# Reading a nanobody interface on a YugN-like protein

The target, a YugN-like family protein or one domain of it: MRFEATEFESLKVDLNRLDDIMESHGLVRAGQWDYERVTYDRKFEIREGIFYLRIQGLAVEGDVGKHDAVIQLMTPLLGKHYYPHGVEYGEGEEFPKHLVTSCEKLLADVKKDATNFAW

The starting binder, a 118-residue nanobody: QVQLQESGGGLVQAGGSLRLSCAASAALSDFLSIGWYRQAPGKERAAAAAAYSDGRTRAADSVKGRFTISRDNAKNTVYLQMNSLKPEDTAVYYCAALSSSRSRQNYWGQGTQVTVSS

Computed backbone of the complex, before any changes:
Amino acid sequence: MRFEATEFESLKVDLNRLDDIMESHGLVRAGQWDYERVTYDRKFEIREGIFYLRIQGLAVEGDVGKHDAVIQLMTPLLGKHYYPHGVEYGEGEEFPKHLVTSCEKLLADVKKDATNFAW
Amino acid sequence: QVQLQESGGGLVQAGGSLRLSCAASAALSDFLSIGWYRQAPGKERAAAAAAYSDGRTRAADSVKGRFTISRDNAKNTVYLQMNSLKPEDTAVYYCAALSSSRSRQNYWGQGTQVTVSS
């Protein structure tokens, strides 16, 4: 699932700031090491399964390895974990309404915090 | 607990200059970043300039060439030199620091008003 209405792509934030903001909302650095991309995930373990809220960003100045990068945020994703294959972020997945609502509230709070530090 | 104290704000005519100071109660080497954020009336707070622990600096596109951030490590103080000021630079200017500690402490000053008259 994609959260297009959040308009995260309008935000550019320093990587160090973004790490602090995301951690304060329970999102942790995830995924493989990459010079161009940062990934933040929050796990939800609920009765319907295991889900991940994913927020990614691309370095528009510097690179992720140097920790001085400026990151342009990407549209947030919600995916379901399928044992043993991993998380699916594709189209056509059904998500519990209470989970989607919780993610929308969390993303609004993240956007507010990121906006206060945006370039 | 780190304290940040801004000073140097005031009223200035367009084309004029001001120098803001942010005095920290801790060594500047304790911060991953320290910089200036501004909030104009009715607008969101936005970054104006930042200094990083590796000595690099950055300025927003709207102030590039006019604003220069610098530091005095001996005084634990960061400066914002604002030149060629415009009415659209009118804002409350906040100093903010992000600690290098694992606890990720973010500190804000109380802000200083800059008013640029036409």

The site spans the target's helical residues Asn16, Arg17, Asp20 and Phe117, strand residues Asp14, Glu61 and Val70, and loop residues Asp68 and Trp119. The binder's framework covers the aromatic rings, while its CDR2 and CDR3 loops face mostly polar and charged side chains.

All structures and binding effects here are computed, not measured. Residues are numbered sequentially along each chain, without an antibody numbering scheme. Each mutant is made from and compared with the reference, the best design so far, which at first is the starting binder.

## CDR3 and the Arg17 helix

The first mutant changes arginine 56 to lysine, arginine 104 to glutamine and asparagine 106 to aspartate, and is predicted to be highly detrimental to binding. In the reference, these positions respectively form a salt bridge with the target's Asp68, pack against its Asp20 and hydrogen-bond to its Arg17. The mutant has no reliable pose, so its contacts cannot be read.

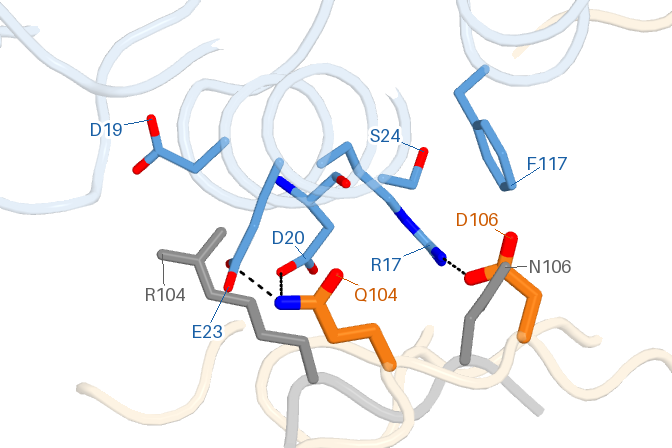
Arginine 104 to glutamine and asparagine 106 to aspartate near target Arg17, Asp20 and Phe117, with old side chains gray, new ones orange and target residues blue. Throughout, dashed lines are the polar contacts of just the one model drawn; a bond that most other predictions lack is treated as absent in the text.

If asparagine 106 alone goes to tryptophan, predicted binding drops sharply. The complex becomes uncertain, perhaps because a bulky indole cannot reproduce the small amide's hydrogen bond to the target's Arg17.

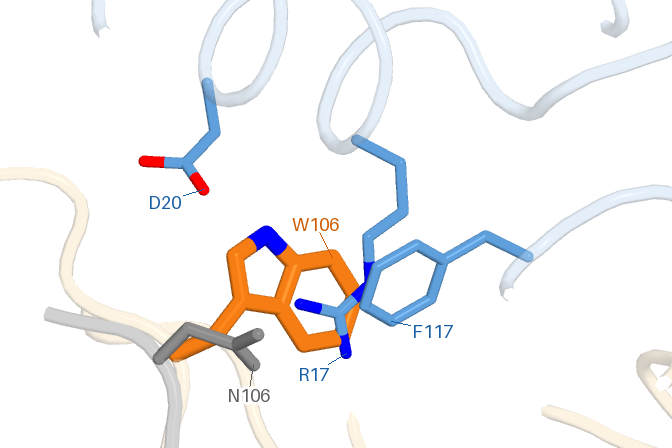
Asparagine 106 to tryptophan, overlaid on the reference pose beside target Arg17, Asp20 and Phe117.

Asparagine 106 to tyrosine likely disfavors complex formation, and strongly. Tyrosine can hydrogen-bond, but its hydroxyl sits much farther from the backbone than the amide does, and no convincing pose emerges.

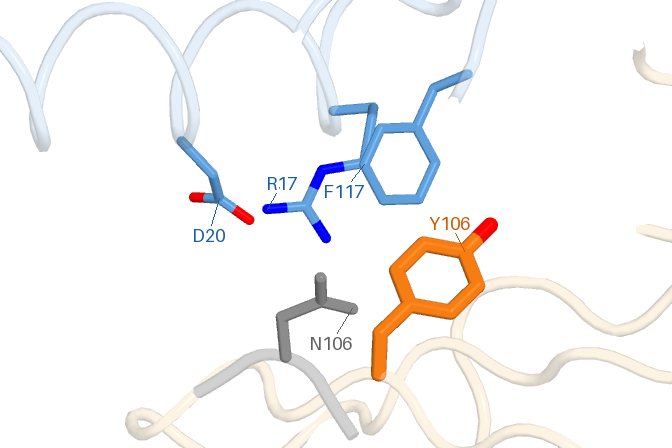
Asparagine 106 to tyrosine, with target Arg17, Asp20 and Phe117.

Combining alanine 50 to leucine, aspartate 54 to arginine and asparagine 106 to tryptophan is expected to lower affinity greatly. The binder's Ala50 originally packs against the target's Trp119, and Asp54 lies near the like-charged target Asp68. Trp106 already unsettles the complex by itself, so this uncertain model says little about the other two substitutions.

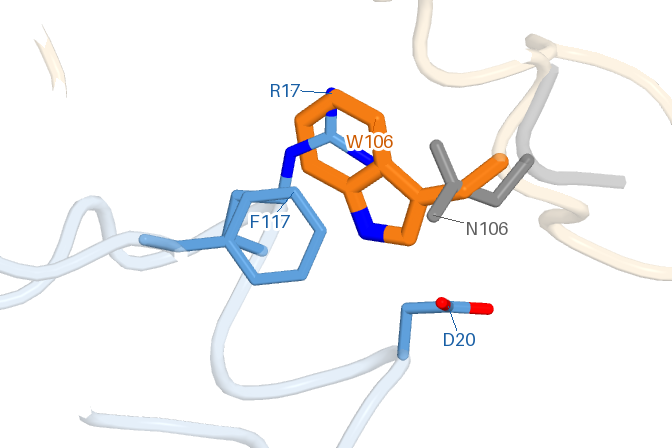
Asparagine 106 to tryptophan, superimposed on the reference pose near target Arg17, Asp20 and Phe117.

Asparagine 106 to aspartate, on its own, is flagged for a probable large affinity loss. An acid might seem a natural partner for the target's Arg17, but the target's Asp20 is also nearby and may repel it. With no dependable pose for this or either aromatic, the position seems to need both small size and neutrality.

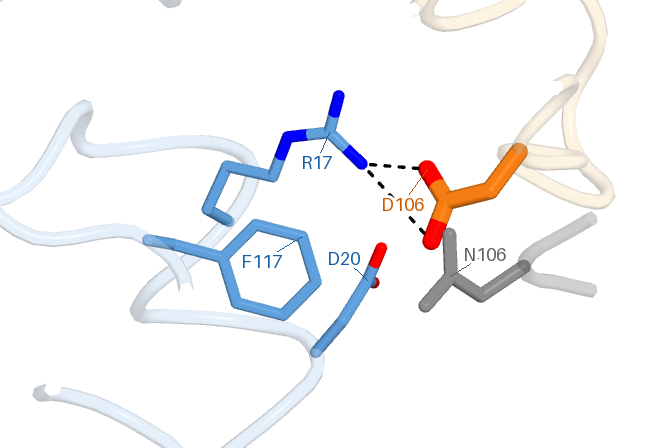
Asparagine 106 to aspartate, with target Arg17, Asp20 and Phe117.

## CDR2 and the Asp14 strand

With arginine 58 to leucine, the modelled interaction is heavily disfavored. The binder's Arg58 forms salt bridges with the target's Asp14 and Glu61 while packing against Val70 and Trp119. Leucine keeps hydrocarbon character but has neither the charge nor the reach, which plausibly explains why the pose becomes unreliable.

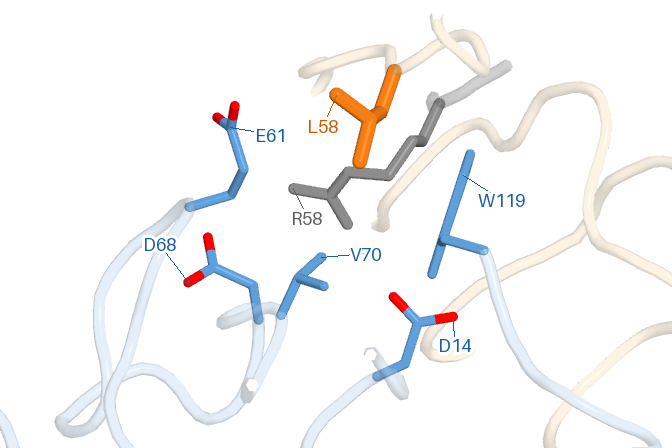
Arginine 58 to leucine among target Asp14, Glu61, Val70 and Trp119.

Together, arginine 56 to proline, arginine 58 to leucine and leucine 98 to glutamate are predicted to be very detrimental. They remove the charges that pair with the target's Asp68, Asp14 and Glu61, and put an acid where Leu98 packs against its Asn16, Arg17 and Asp20. Leu58 alone could account for the unresolved complex.

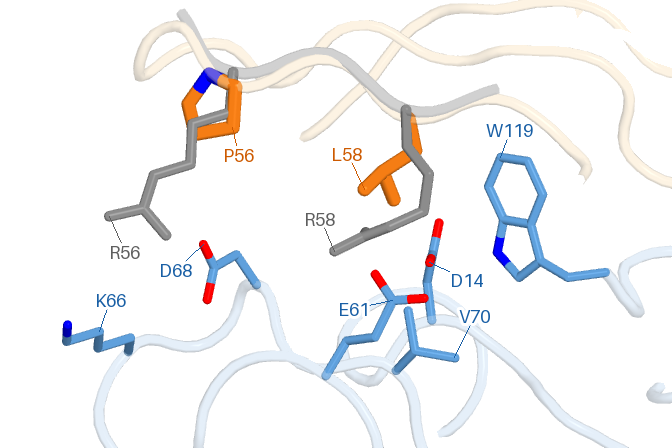
Arginine 58 to leucine and arginine 56 to proline, placed on the reference pose by target Asp14, Glu61 and Asp68.

If serine 33 goes to valine, arginine 58 to methionine and leucine 98 to isoleucine, computed binding falls steeply. Ser33 only grazes the target's Arg17, and isoleucine keeps position 98 hydrophobic. Methionine cannot form salt bridges, making it the natural suspect, though no trustworthy pose confirms this.

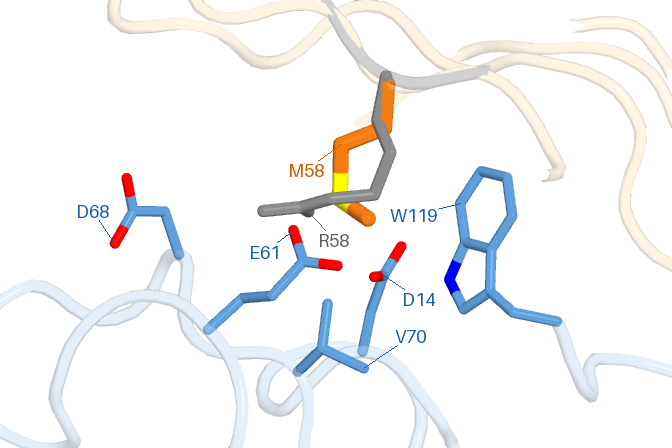
Arginine 58 to methionine, overlaid on the reference pose with target Asp14, Glu61, Val70 and Trp119.

Changing arginine 56 to glutamine, arginine 58 to asparagine and alanine 96 to proline likely weighs heavily against complex formation. Neutral amides cannot replace the arginines' salt bridges, and proline constrains the backbone where Ala96 brushes the target's Arg17. The placement is too uncertain to separate these effects.

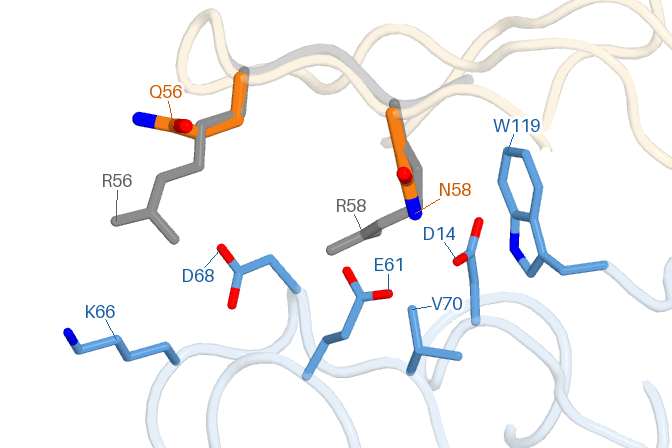
Arginine 58 to asparagine and arginine 56 to glutamine, set on the reference pose near target Asp14, Glu61 and Asp68.

## CDR1 and the neighboring loops

Leucine 32 to phenylalanine is expected to lower affinity. Leucine just skims the target's Asn16, whereas the ring packs against Asn16 and His67, and the binder's Arg58 adds packing with target Glu61. These added contacts do not explain the loss.

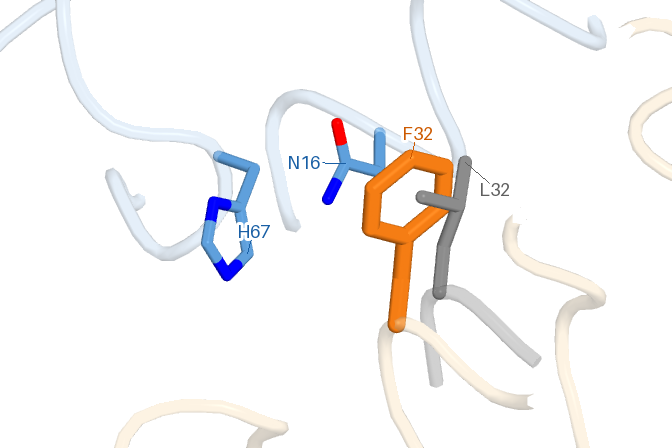
Leucine 32 to phenylalanine beside target Asn16 and His67.

The mutant with leucine 32 to methionine, alanine 50 to glycine and arginine 58 to lysine points to a probable major affinity loss. It yields no credible pose. Glycine removes the methyl that meets the target's Trp119, and lysine, though positive, lacks the broad guanidinium group that may let arginine span Asp14 and Glu61. Neither effect is isolated.

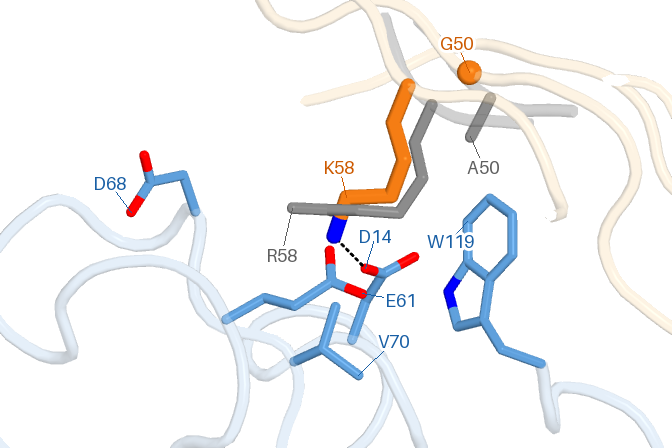
Arginine 58 to lysine and alanine 50 to glycine, overlaid on the reference pose with target Asp14, Glu61 and Trp119.

With tyrosine 52 to asparagine, alanine 96 to leucine and alanine 97 to isoleucine, the predicted interaction is strongly disfavored. Tyr52 hydrogen-bonds to and packs against the target's Asp14, which asparagine may be too short to reach. The alanines lie at the edge of target Arg17, where added bulk could crowd it, but the pose is too doubtful to tell.

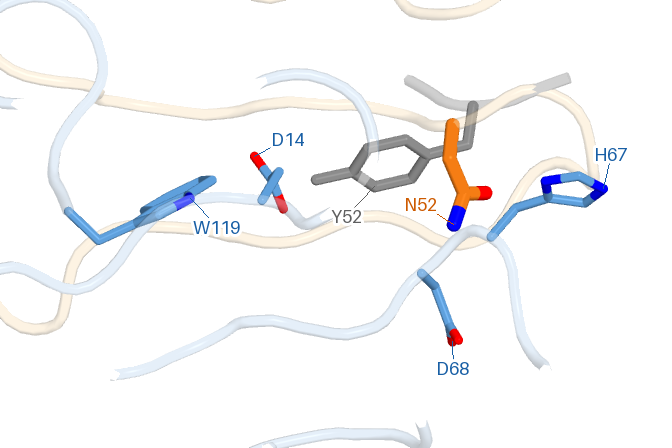
Tyrosine 52 to asparagine, superimposed on the reference pose near target Asp14, His67 and Asp68.

## The edges near Asp68 and Asp20

Serine 33 to threonine, aspartate 54 to asparagine and arginine 104 to histidine are together predicted to be beneficial. Thr33 lightly touches the target's Asp14, Asn16 and Arg17, while His104 packs against Asp20 as arginine did. Asn54 removes a negative charge beside target Asp68, plausibly easing repulsion. The binder's Ala96 also gains a backbone hydrogen bond to target Arg17. No single substitution can be credited, and all three pass into the new reference.

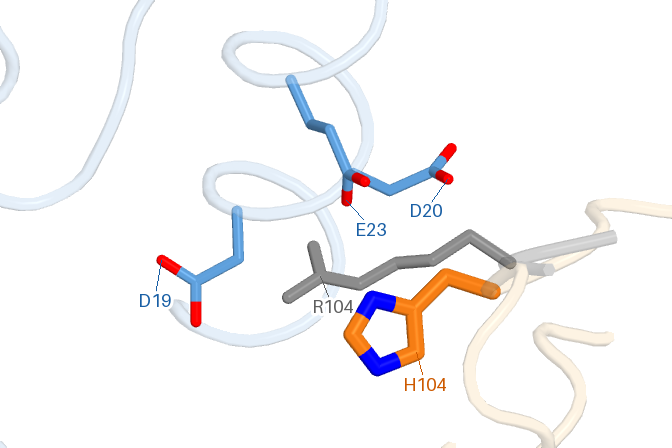
Arginine 104 to histidine, with target Asp19, Asp20 and Glu23.

If the next substitution is histidine 104 to arginine, predicted binding goes up. Histidine's packing against the target's Asp20 gives way to glancing contact with Asp19, Asp20 and Glu23. A positive charge may suit this acidic patch even without a salt bridge. This mutant becomes the reference, keeping Thr33 and Asn54.

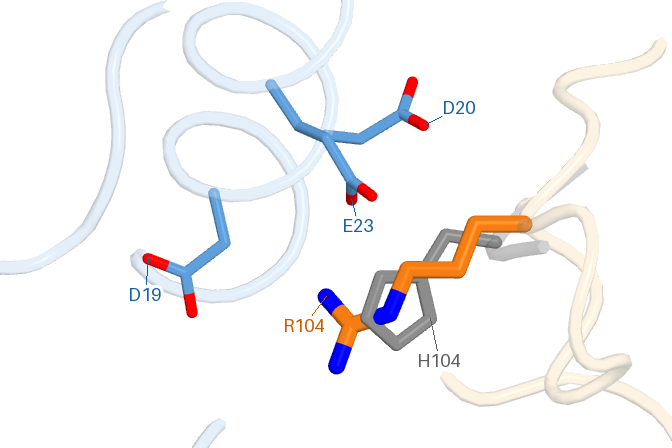
Histidine 104 to arginine near target Asp19, Asp20 and Glu23.

In this background, leucine 32 to phenylalanine likely disfavors complex formation. The ring again packs against the target's Asn16 and His67, and the binder's Arg104 gains a salt bridge with target Asp19. As before, more contact does not make a better design, and the reason is unclear.

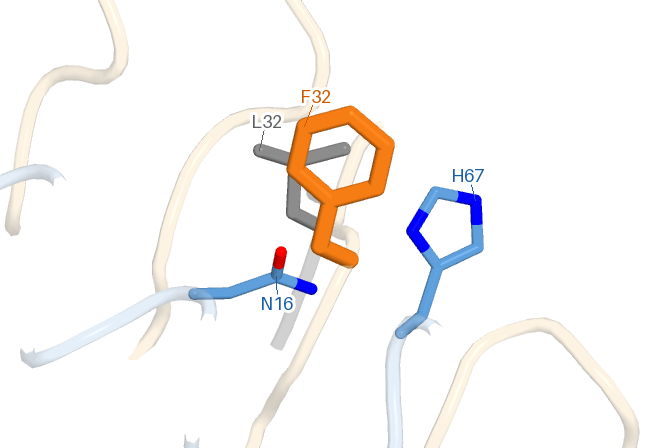
Leucine 32 to phenylalanine, with target Asn16 and His67.

Tyrosine 52 to arginine, alanine 59 to glutamate and leucine 98 to phenylalanine are expected to lower affinity substantially. Arg52 forms a salt bridge with the target's Asp14, but the binder's Arg58 loses its own, suggesting competition. Phe98 keeps target Arg17 and reaches Phe117 while giving up Asn16 and Asp20, and position 59 stays at the fringe of Trp119. New salt bridges from the binder's Arg104 to target Asp20 and Glu23 apparently do not compensate.

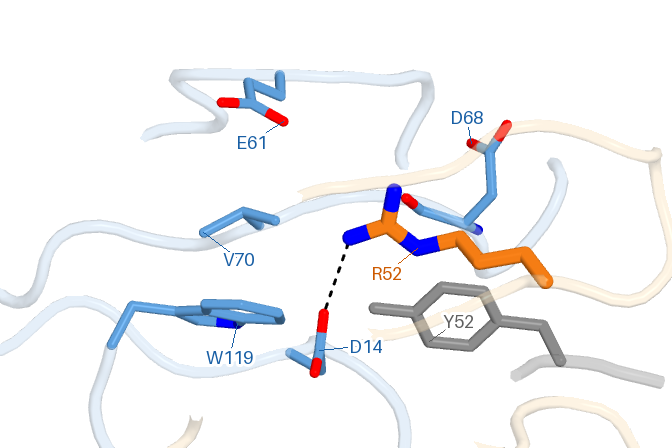
Tyrosine 52 to arginine near target Asp14, Glu61 and Asp68.

Arginine 56 to glutamate, alanine 59 to leucine and arginine 104 to isoleucine draw a warning of possible affinity loss. Glu56 turns the salt bridge with the target's Asp68 into a meeting of like charges. Ile104 packs against target Asp20 but offers it no charge, and Leu59 still only grazes target Trp119. Lost charge complementarity is a plausible cause, and the reference stands.

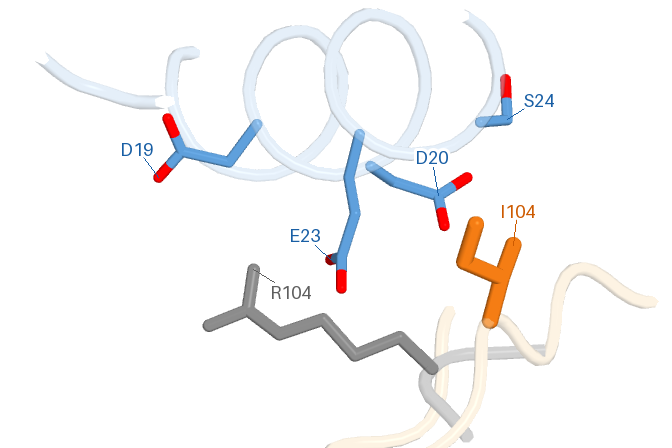
Arginine 104 to isoleucine beside target Asp19, Asp20 and Glu23.

## What this target wants from a binder

The best design overall: QVQLQESGGGLVQAGGSLRLSCAASAALSDFLTIGWYRQAPGKERAAAAAAYSNGRTRAADSVKGRFTISRDNAKNTVYLQMNSLKPEDTAVYYCAALSSSRSRQNYWGQGTQVTVSS

It differs from the start only by serine 33 to threonine and aspartate 54 to asparagine, a pair never tested apart. Its predicted binding is far better, with moderate confidence in the interface, and its Asn54 now hydrogen-bonds to the target's Asp68.

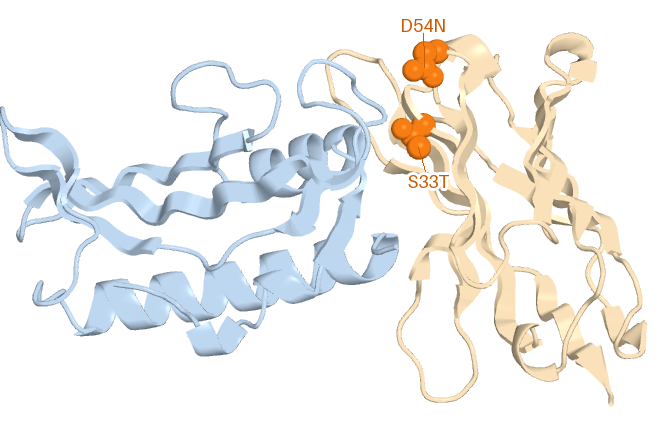
The final complex, with the target pale blue, the binder pale orange and the side chains that differ from the start as orange spheres.

The predictions favor a binder with Arg58 spanning the target's Asp14 and Glu61, and a small, neutral Asn106 hydrogen-bonded to its Arg17. They prefer arginine to histidine at binder position 104, beside the acidic helix. Evidence from combined substitutions also supports Thr33, a neutral Asn54 and positive Arg56 by target Asp68, Tyr52 on target Asp14, and Leu98 against the helix.

In the model, the binder's Tyr37 and Trp108 cover the target's Phe117, its Ala47, Ala50 and Ala60 accommodate Trp119, and Ala47 pairs backbones with target Ala118. None of these is tested individually.

The predictions argue against aromatics or aspartate at binder position 106, replacing Arg58, and phenylalanine at 32. Acids near the target's Asp68 also look unwise. On this surface, well-placed charges and hydrogen bonds appear to matter more than added bulk.